Side-chain changes in a nanobody modelled against a citrate/malate response regulator

The target was a response regulator of citrate/malate metabolism from Actinomycetes, possibly just one domain of it: MQTAELVRDALHSADDDLSATECAASTGLSRVSARRYLEHFAESGTAEVRLKYGTAGRPERRYHWIGT

The starting nanobody (VHH) was: QVQLVESGGGLVQAGDSLRLSCAASGRISSILAIAWFRQAPGKEREFVAAIMWSGGRTYYADSVRGRFTISKDNAKNTVNLRMNSLKSEDTAIYYCAATLPDDDDDDNEDGLEMYWGQGTQVTVSS

A model of the two together, with the target as the first chain:
Amino acid sequence: MQTAELVRDALHSADDDLSATECAASTGLSRVSARRYLEHFAESGTAEVRLKYGTAGRPERRYHWIGT
Amino acid sequence: QVQLVESGGGLVQAGDSLRLSCAASGRISSILAIAWFRQAPGKEREFVAAIMWSGGRTYYADSVRGRFTISKDNAKNTVNLRMNSLKSEDTAIYYCAATLPDDDDDDNEDGLEMYWGQGTQVTVSS
Repeated sequence: MQTAELVRDALHSADDDLSATECAASTGLSRVSARRYLEHFAESGTAEVRLKYGTAGRPERRYHWIGT
Repeated sequence: QVQLVESGGGLVQAGDSLRLSCAASGRISSILAIAWFRQAPGKEREFVAAIMWSGGRTYYADSVRGRFTISKDNAKNTVNLRMNSLKSEDTAIYYCAATLPDDDDDDNEDGLEMYWGQGTQVTVSS
């Protein structure tokens, strides 16, 4: 299975969205590699970037599967 | 860089409404989202609401859900926070904050940086 397909499958299987760290944990990739693929999907329009704000400050970057 | 200017704060009575505005300028095409935070005296700063710059998806803290509405005026590059049914516990300095990509390096796990406005005081009296 191609690395891009591993990341796509992780993204598609997420309940709503996932972070690069979560994607790395699920696929066995490094966080840097997972983020590179996730950003590629976001740039191509098959995923969208979301921000998850916590209580205090800087949000977490998350990716949501669009599919089209 | 991005500059943010808040306006609209003031002194109001409990139950009143108030509208805050956050005008963005500079490299606004790089903004991912605008958020409002607030800080009451002696408390930590807390998240209030956010709107994605593109697509307009909104998020609210539980304490303000149903009372506050965040919106974006694309023509003015302004994000508004309409605050209805204000309570004394809403008294705070309100800050808008822009979240942008941090393109310089990846030592930040999320690759994000924040730009903050100066803050505007909201005081709700009984």

The starting site centred on the target's strand residues Arg50, Leu51, Glu60 and Arg61 and the loop between them, including Tyr53, Arg58 and Pro59. The nanobody's CDR1, CDR2 and framework gathered around Leu51 and Tyr53, while its acidic CDR3 ran along Arg58 to Arg61. Numbering is sequential along each chain and follows no antibody scheme. All structures and effects described here came from computer prediction, and none was measured.

1. Our model estimated that Asp106Glu/Met114Gln, both in CDR3, left binding about where it was. Asp106 had only grazed the target's Arg35, while Met114 had rested on its Arg58 and Pro59. The changes lengthened an acid and made a greasy side chain polar, but the variant could not be placed reliably, so contacts did not explain the tie. The starting design remained the current lead.

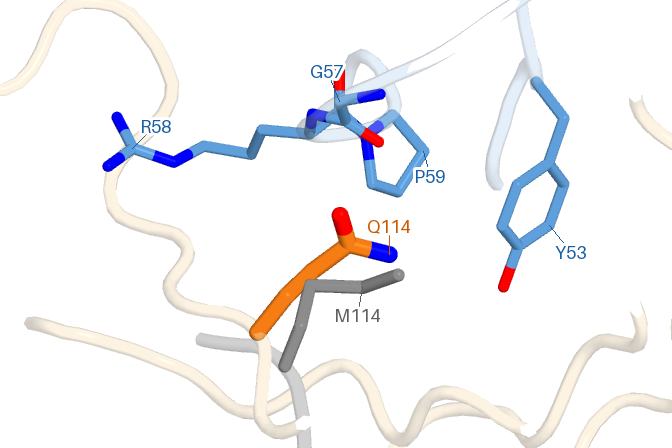
Met114Gln near the target's Tyr53, Gly57, Arg58 and Pro59, with the old side chain gray, the new one orange and target residues blue. In every panel, a dashed line is a polar contact in that particular model; the description keeps to bonds found in a majority of the models.

2. For Met52Trp/Tyr59Phe in CDR2, the model expected binding to fall. Met52 had touched the target's Leu51, and Tyr59 had brushed Arg50 and Leu51. No dependable arrangement emerged for the variant. The bulky indole or the missing hydroxyl could have been responsible, and neither change was kept.

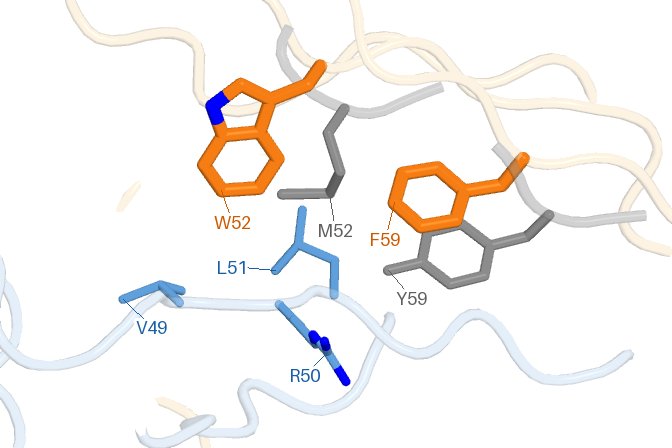
Met52Trp/Tyr59Phe beside the target's Val49, Arg50 and Leu51.

3. With Ala33Gly/Gly111Arg introduced, the predicted verdict was no real change. Ala33 in CDR1 had contacted the target's Tyr53, and the backbone of Gly111 in CDR3 had hydrogen-bonded to its Arg61. The variant's placement was too uncertain to show how the lost methyl or added positive charge was accommodated, and the current lead stayed.

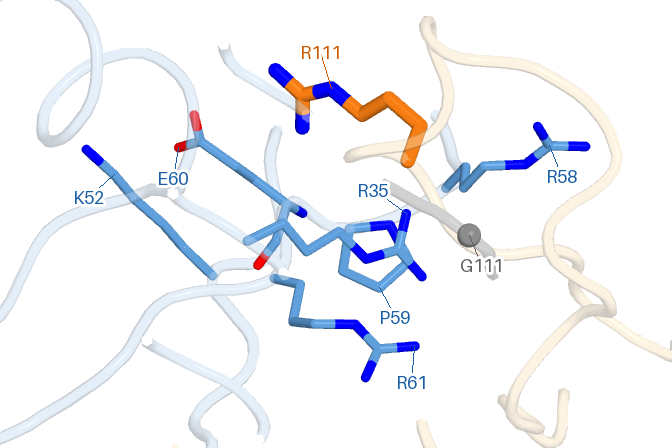
Gly111Arg, overlaid on the earlier design's pose, with the target's Arg35, Lys52 and Arg58 to Arg61.

4. In this binder, Leu112Ile in CDR3 boosted predicted binding. Leucine had touched the target's Leu51, Arg58, Pro59 and Arg61. Isoleucine kept Arg58 and Pro59 and added a hydrogen bond from its backbone to Arg58. Elsewhere, the binder's Tyr59 settled against Leu51 and Tyr53 and bonded to the Leu51 backbone, while Phe37 left Tyr53 and Gly57, and Thr99 lost its hydrogen bond to Tyr53. Branching closer to the backbone may have seated CDR3 differently. This became the current lead.

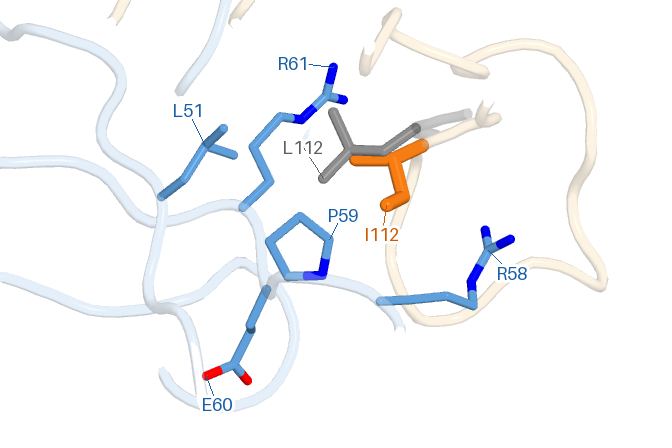
Leu112Ile with the target's Leu51 and Arg58 to Arg61.

5. The interaction made by the Ala33Asp/Thr99Val variant was predicted to gain strength over the current lead. Ala33 had by now only skimmed the target's Leu51 and Tyr53, whereas aspartate met both and hydrogen-bonded to Tyr53. In CDR3, valine kept threonine's contact with Leu51 and added Pro59. An acceptor for the tyrosine hydroxyl and a methyl facing nonpolar neighbours both made chemical sense, though their shares could not be separated. The binder's Met52 shifted from Leu51 to Glu48, and Tyr59 let go of Leu51. Both changes were carried forward.

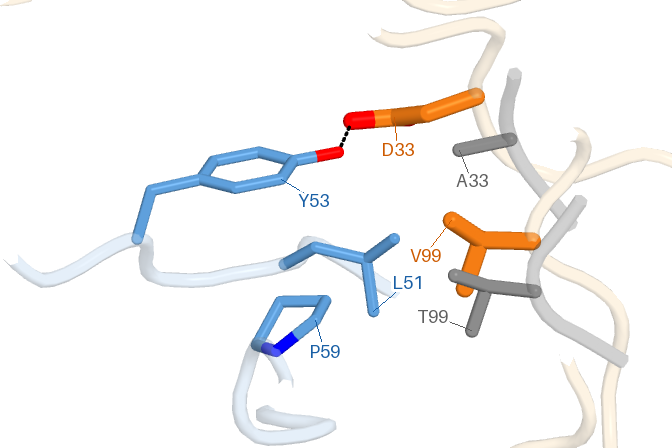
Ala33Asp/Thr99Val with the target's Leu51, Tyr53 and Pro59.

6. Owing to Met114Leu, the modelled complex weakened sharply. Methionine had lain against the target's Arg58 and Pro59, and with leucine the model found no convincing fit. Since both residues are hydrophobic, shape was the likelier issue: a slim, flexible chain may follow that surface better than a forked one. Met114 stayed.

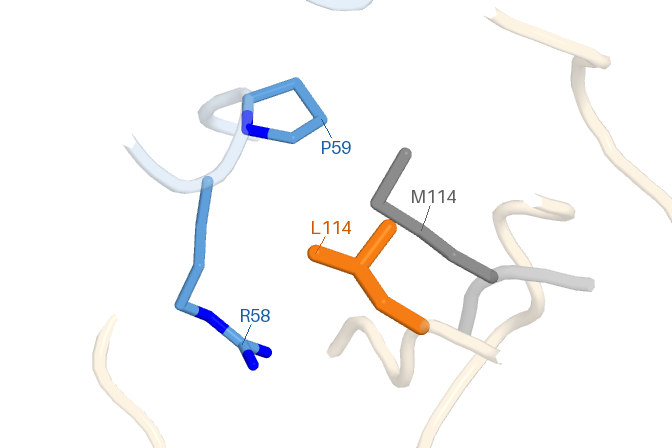
Met114Leu beside the target's Arg58 and Pro59.

7. Our model estimated that Ala50Glu/Asp110Gln greatly diminished binding. Ala50 in CDR2 had sat against the target's Tyr53, and Asp110 in CDR3 by then formed a salt bridge with Arg58. Glutamate may have crowded the tyrosine, and glutamine removed the bridge's negative charge, but with no trustworthy structure neither could be singled out. Both were dropped.

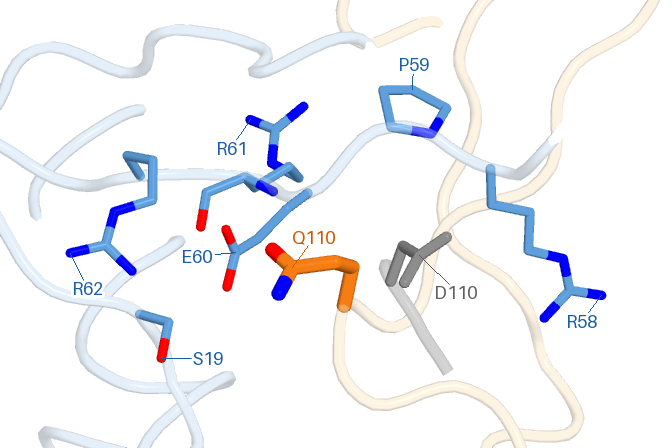
Asp110Gln near the target's Ser19 and Arg58 to Arg62.

8. For Met52Gln/Asn108Asp, the model expected binding to rise. Methionine had merely touched the target's Glu48, while the glutamine amide hydrogen-bonded to it. Position 108 in CDR3 kept its backbone hydrogen bond to the target's Arg31 and now carried a negative charge near an arginine-rich helix. Either improvement in polar matching could have helped, and the pair became the current lead.

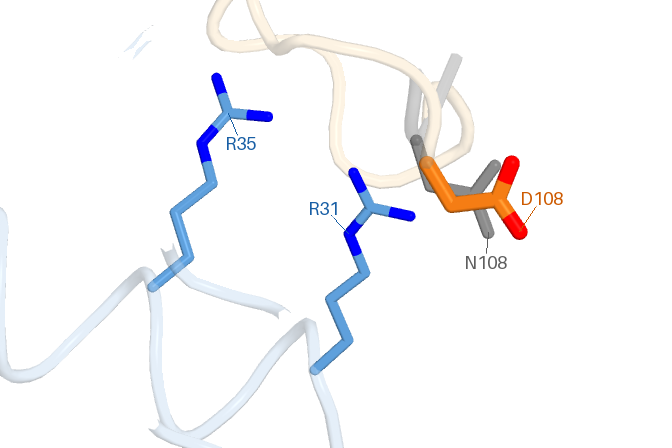
Asn108Asp with the target's Arg31 and Arg35.

9. With Asp103Tyr/Ile112Leu introduced, the predicted verdict was weaker binding. Asp103 in CDR3 had formed a salt bridge with the target's Arg61, although it lay near the like-charged Glu39. Tyrosine touched and hydrogen-bonded to Glu39 but gave up the bridge. Leu112 retained Pro59 and the backbone bond to Arg58, trading its packing against Arg58 for Leu51 and Arg61. The binder's Asp110 also lost a backbone-to-backbone bond with Arg61. The result fitted the earlier preference for isoleucine, though the lost bridge may have contributed. Neither change was kept.

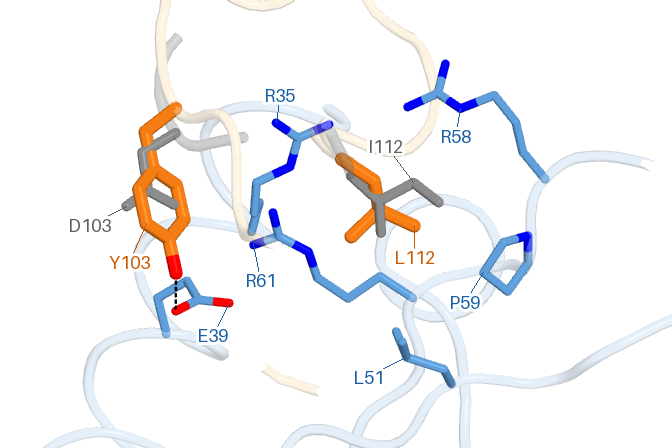
Asp103Tyr/Ile112Leu with the target's Arg35, Glu39, Leu51, Arg58, Pro59 and Arg61.

10. In this binder, Asp33Leu reduced predicted binding severely. Aspartate had touched the target's Leu51 and hydrogen-bonded to Tyr53, and the leucine variant had no well-defined placement. Leucine cannot accept that bond and is bulkier, which suggested that a small polar group suited the spot better. Asp33 stayed.

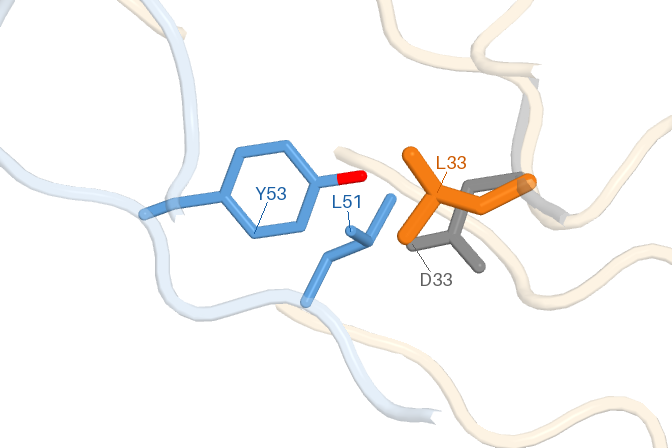
Asp33Leu, overlaid on the earlier design's pose, with the target's Leu51 and Tyr53.

11. The interaction made by the Leu32Met variant was predicted to lose strength against the current lead. Both side chains at this CDR1 position met the target's Val49 and Leu51, so local contacts did not explain the drop. In CDR3, Glu109 took over the Arg58 salt bridge from Asp110, which also lost its backbone pairing with Arg61, perhaps reflecting a shift of the whole binder. Leu32 was retained.

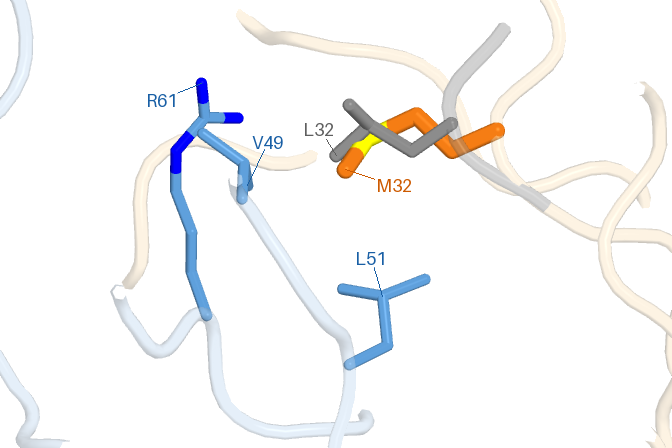
Leu32Met with the target's Val49, Leu51 and Arg61.

12. Owing to Asp105Leu/Asp108Asn, the modelled complex weakened greatly. Asp105 in CDR3 had hardly reached the target's Val32, and leucine leaned on Arg35 instead. Asn108 lost the backbone bond to Arg31 and only grazed Arg35 and Arg58, while the binder's Leu32 came off Val49. Removing negative charges beside so many arginines was a plausible cause. The current lead stood.

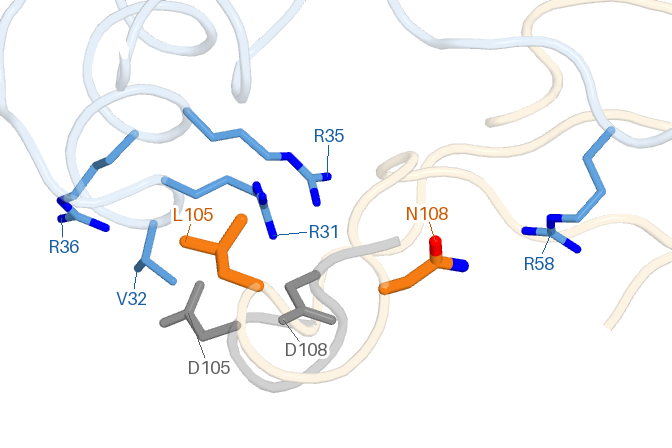
Asp105Leu/Asp108Asn with the target's Arg31, Val32, Arg35, Arg36 and Arg58.

13. Our model estimated that Asp33Trp/Met114Trp diminished binding heavily. Large rings replaced the aspartate bonded to the target's Tyr53 and the methionine lying on Arg58 and Pro59, and no credible docking resulted. Leucine alone had fared badly at each position, so either ring might have been enough. The variant was discarded.

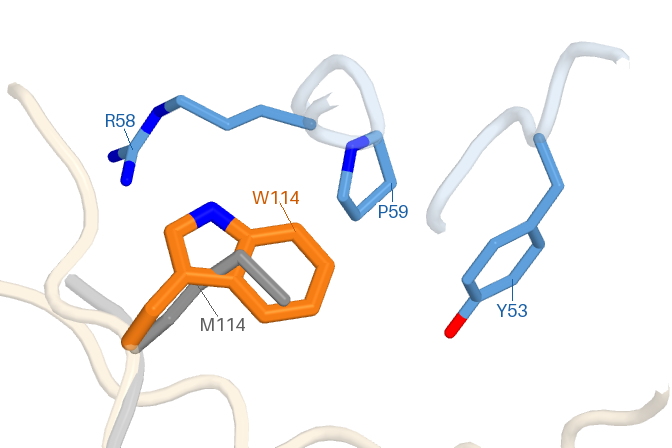
Met114Trp, overlaid on the earlier design's pose, with the target's Tyr53, Arg58 and Pro59.

14. For Asp108Asn/Met114Gln, the model expected binding to fall. The backbone of Asn108 bonded to the target's Arg35 as well as Arg31, but the side chain's charge was gone. Gln114 kept Arg58 and lost Pro59. Either loss might have mattered, although Met114Gln had been part of a tie in variant 1, on a different background. Both changes were dropped.

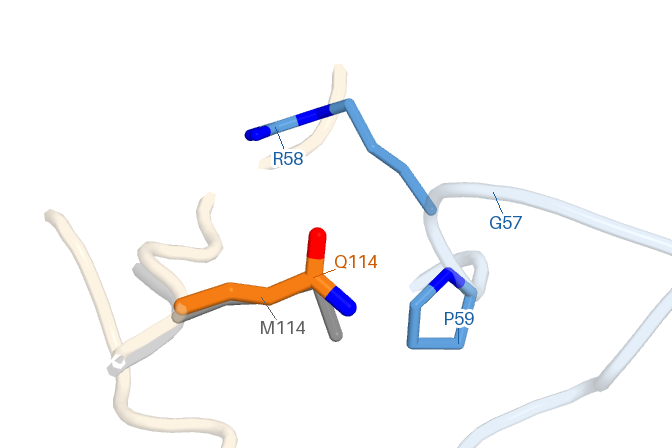
Met114Gln with the target's Gly57, Arg58 and Pro59.

15. With Arg57Val/Asp103Tyr introduced, the predicted verdict was much weaker binding. The binder's Arg57 in CDR2 had lain against the target's Arg50 despite their like charges, and Asp103 had bridged to Arg61. The changes removed potential repulsions, with Arg50 and Glu39, but also the long arginine side chain and the bridge. The variant's position was too uncertain to apportion blame, and the current lead stayed.

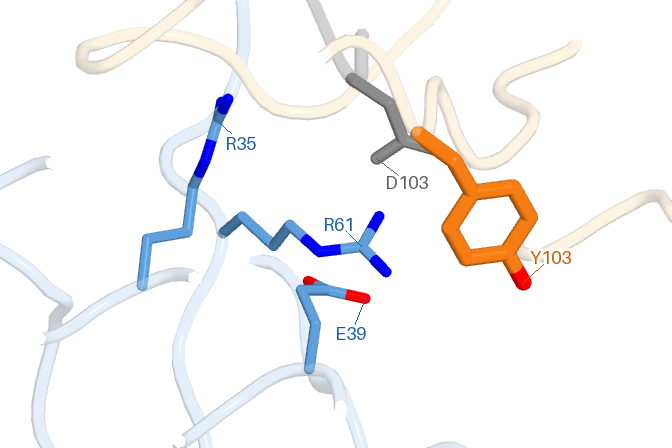
Asp103Tyr with the target's Arg35, Glu39 and Arg61.

16. In this binder, Asp110Leu boosted predicted binding. Leucine gave up the salt bridge to the target's Arg58 but nestled against Arg58 and Glu60, preserving the backbone pairing with Arg61. The binder's Pro101 gained contact with Arg61, while Asp108 lost its backbone bond to Arg31 and, in the resulting structure, formed a salt bridge with Arg58. Leucine probably covered the nonpolar stems of the charged residues while another acid supplied the charge. This also made Ala50Glu the likelier culprit in variant 7, without proving it. The change was kept.

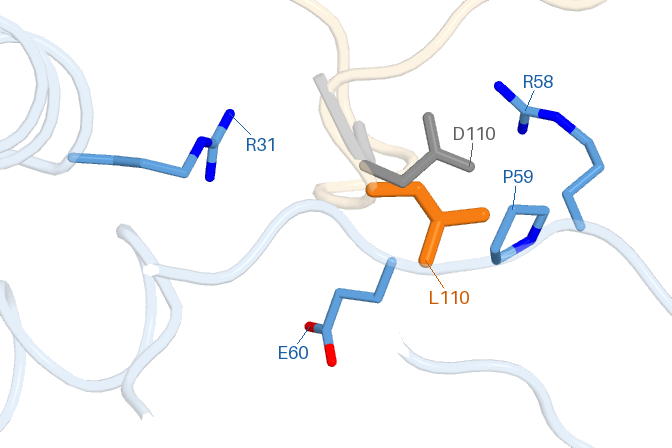
Asp110Leu with the target's Arg31, Arg58, Pro59 and Glu60.

The best design overall carried Ala33Asp/Met52Gln/Thr99Val/Asn108Asp/Asp110Leu/Leu112Ile. It was predicted to bind far better than the start, and the model was confident of its interface: QVQLVESGGGLVQAGDSLRLSCAASGRISSILDIAWFRQAPGKEREFVAAIQWSGGRTYYADSVRGRFTISKDNAKNTVNLRMNSLKSEDTAIYYCAAVLPDDDDDDDELGIEMYWGQGTQVTVSS

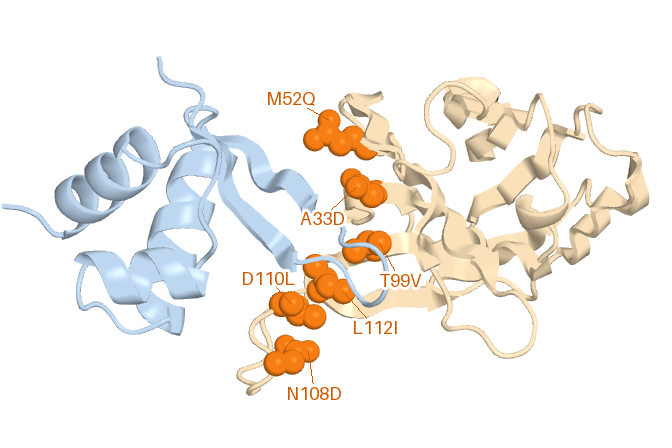
The whole final complex, with the target pale blue, the binder pale orange and side chains that differ from the start as orange spheres.

For this target, the predictions favored well-shaped nonpolar side chains along the strands and loop: the binder's Leu32 at Val49 and Leu51, Val99 at Leu51 and Pro59, and Leu110, Ile112 and Met114 along Arg58 to Arg61, anchored by backbone hydrogen bonds from positions 110 to 112. The target's Tyr53 was best served by a small acceptor, Asp33, with Ala35, Phe47, Ala50 and Tyr59 around the ring, and its Glu48 by a donor, Gln52. The binder's Asp103, Asp108 and Glu109 paired with Arg61, Arg58 and Arg31 respectively, whereas position 110 did better without an acid.

The predictions argued against bulky hydrophobes at 33 and against even conservative swaps such as Leu32Met and Met114Leu. Less firmly, because these changes came in pairs, they also disfavored enlarging Ala50, putting tryptophan at 52, shortening Arg57 and removing the acids at 103, 105 and 108.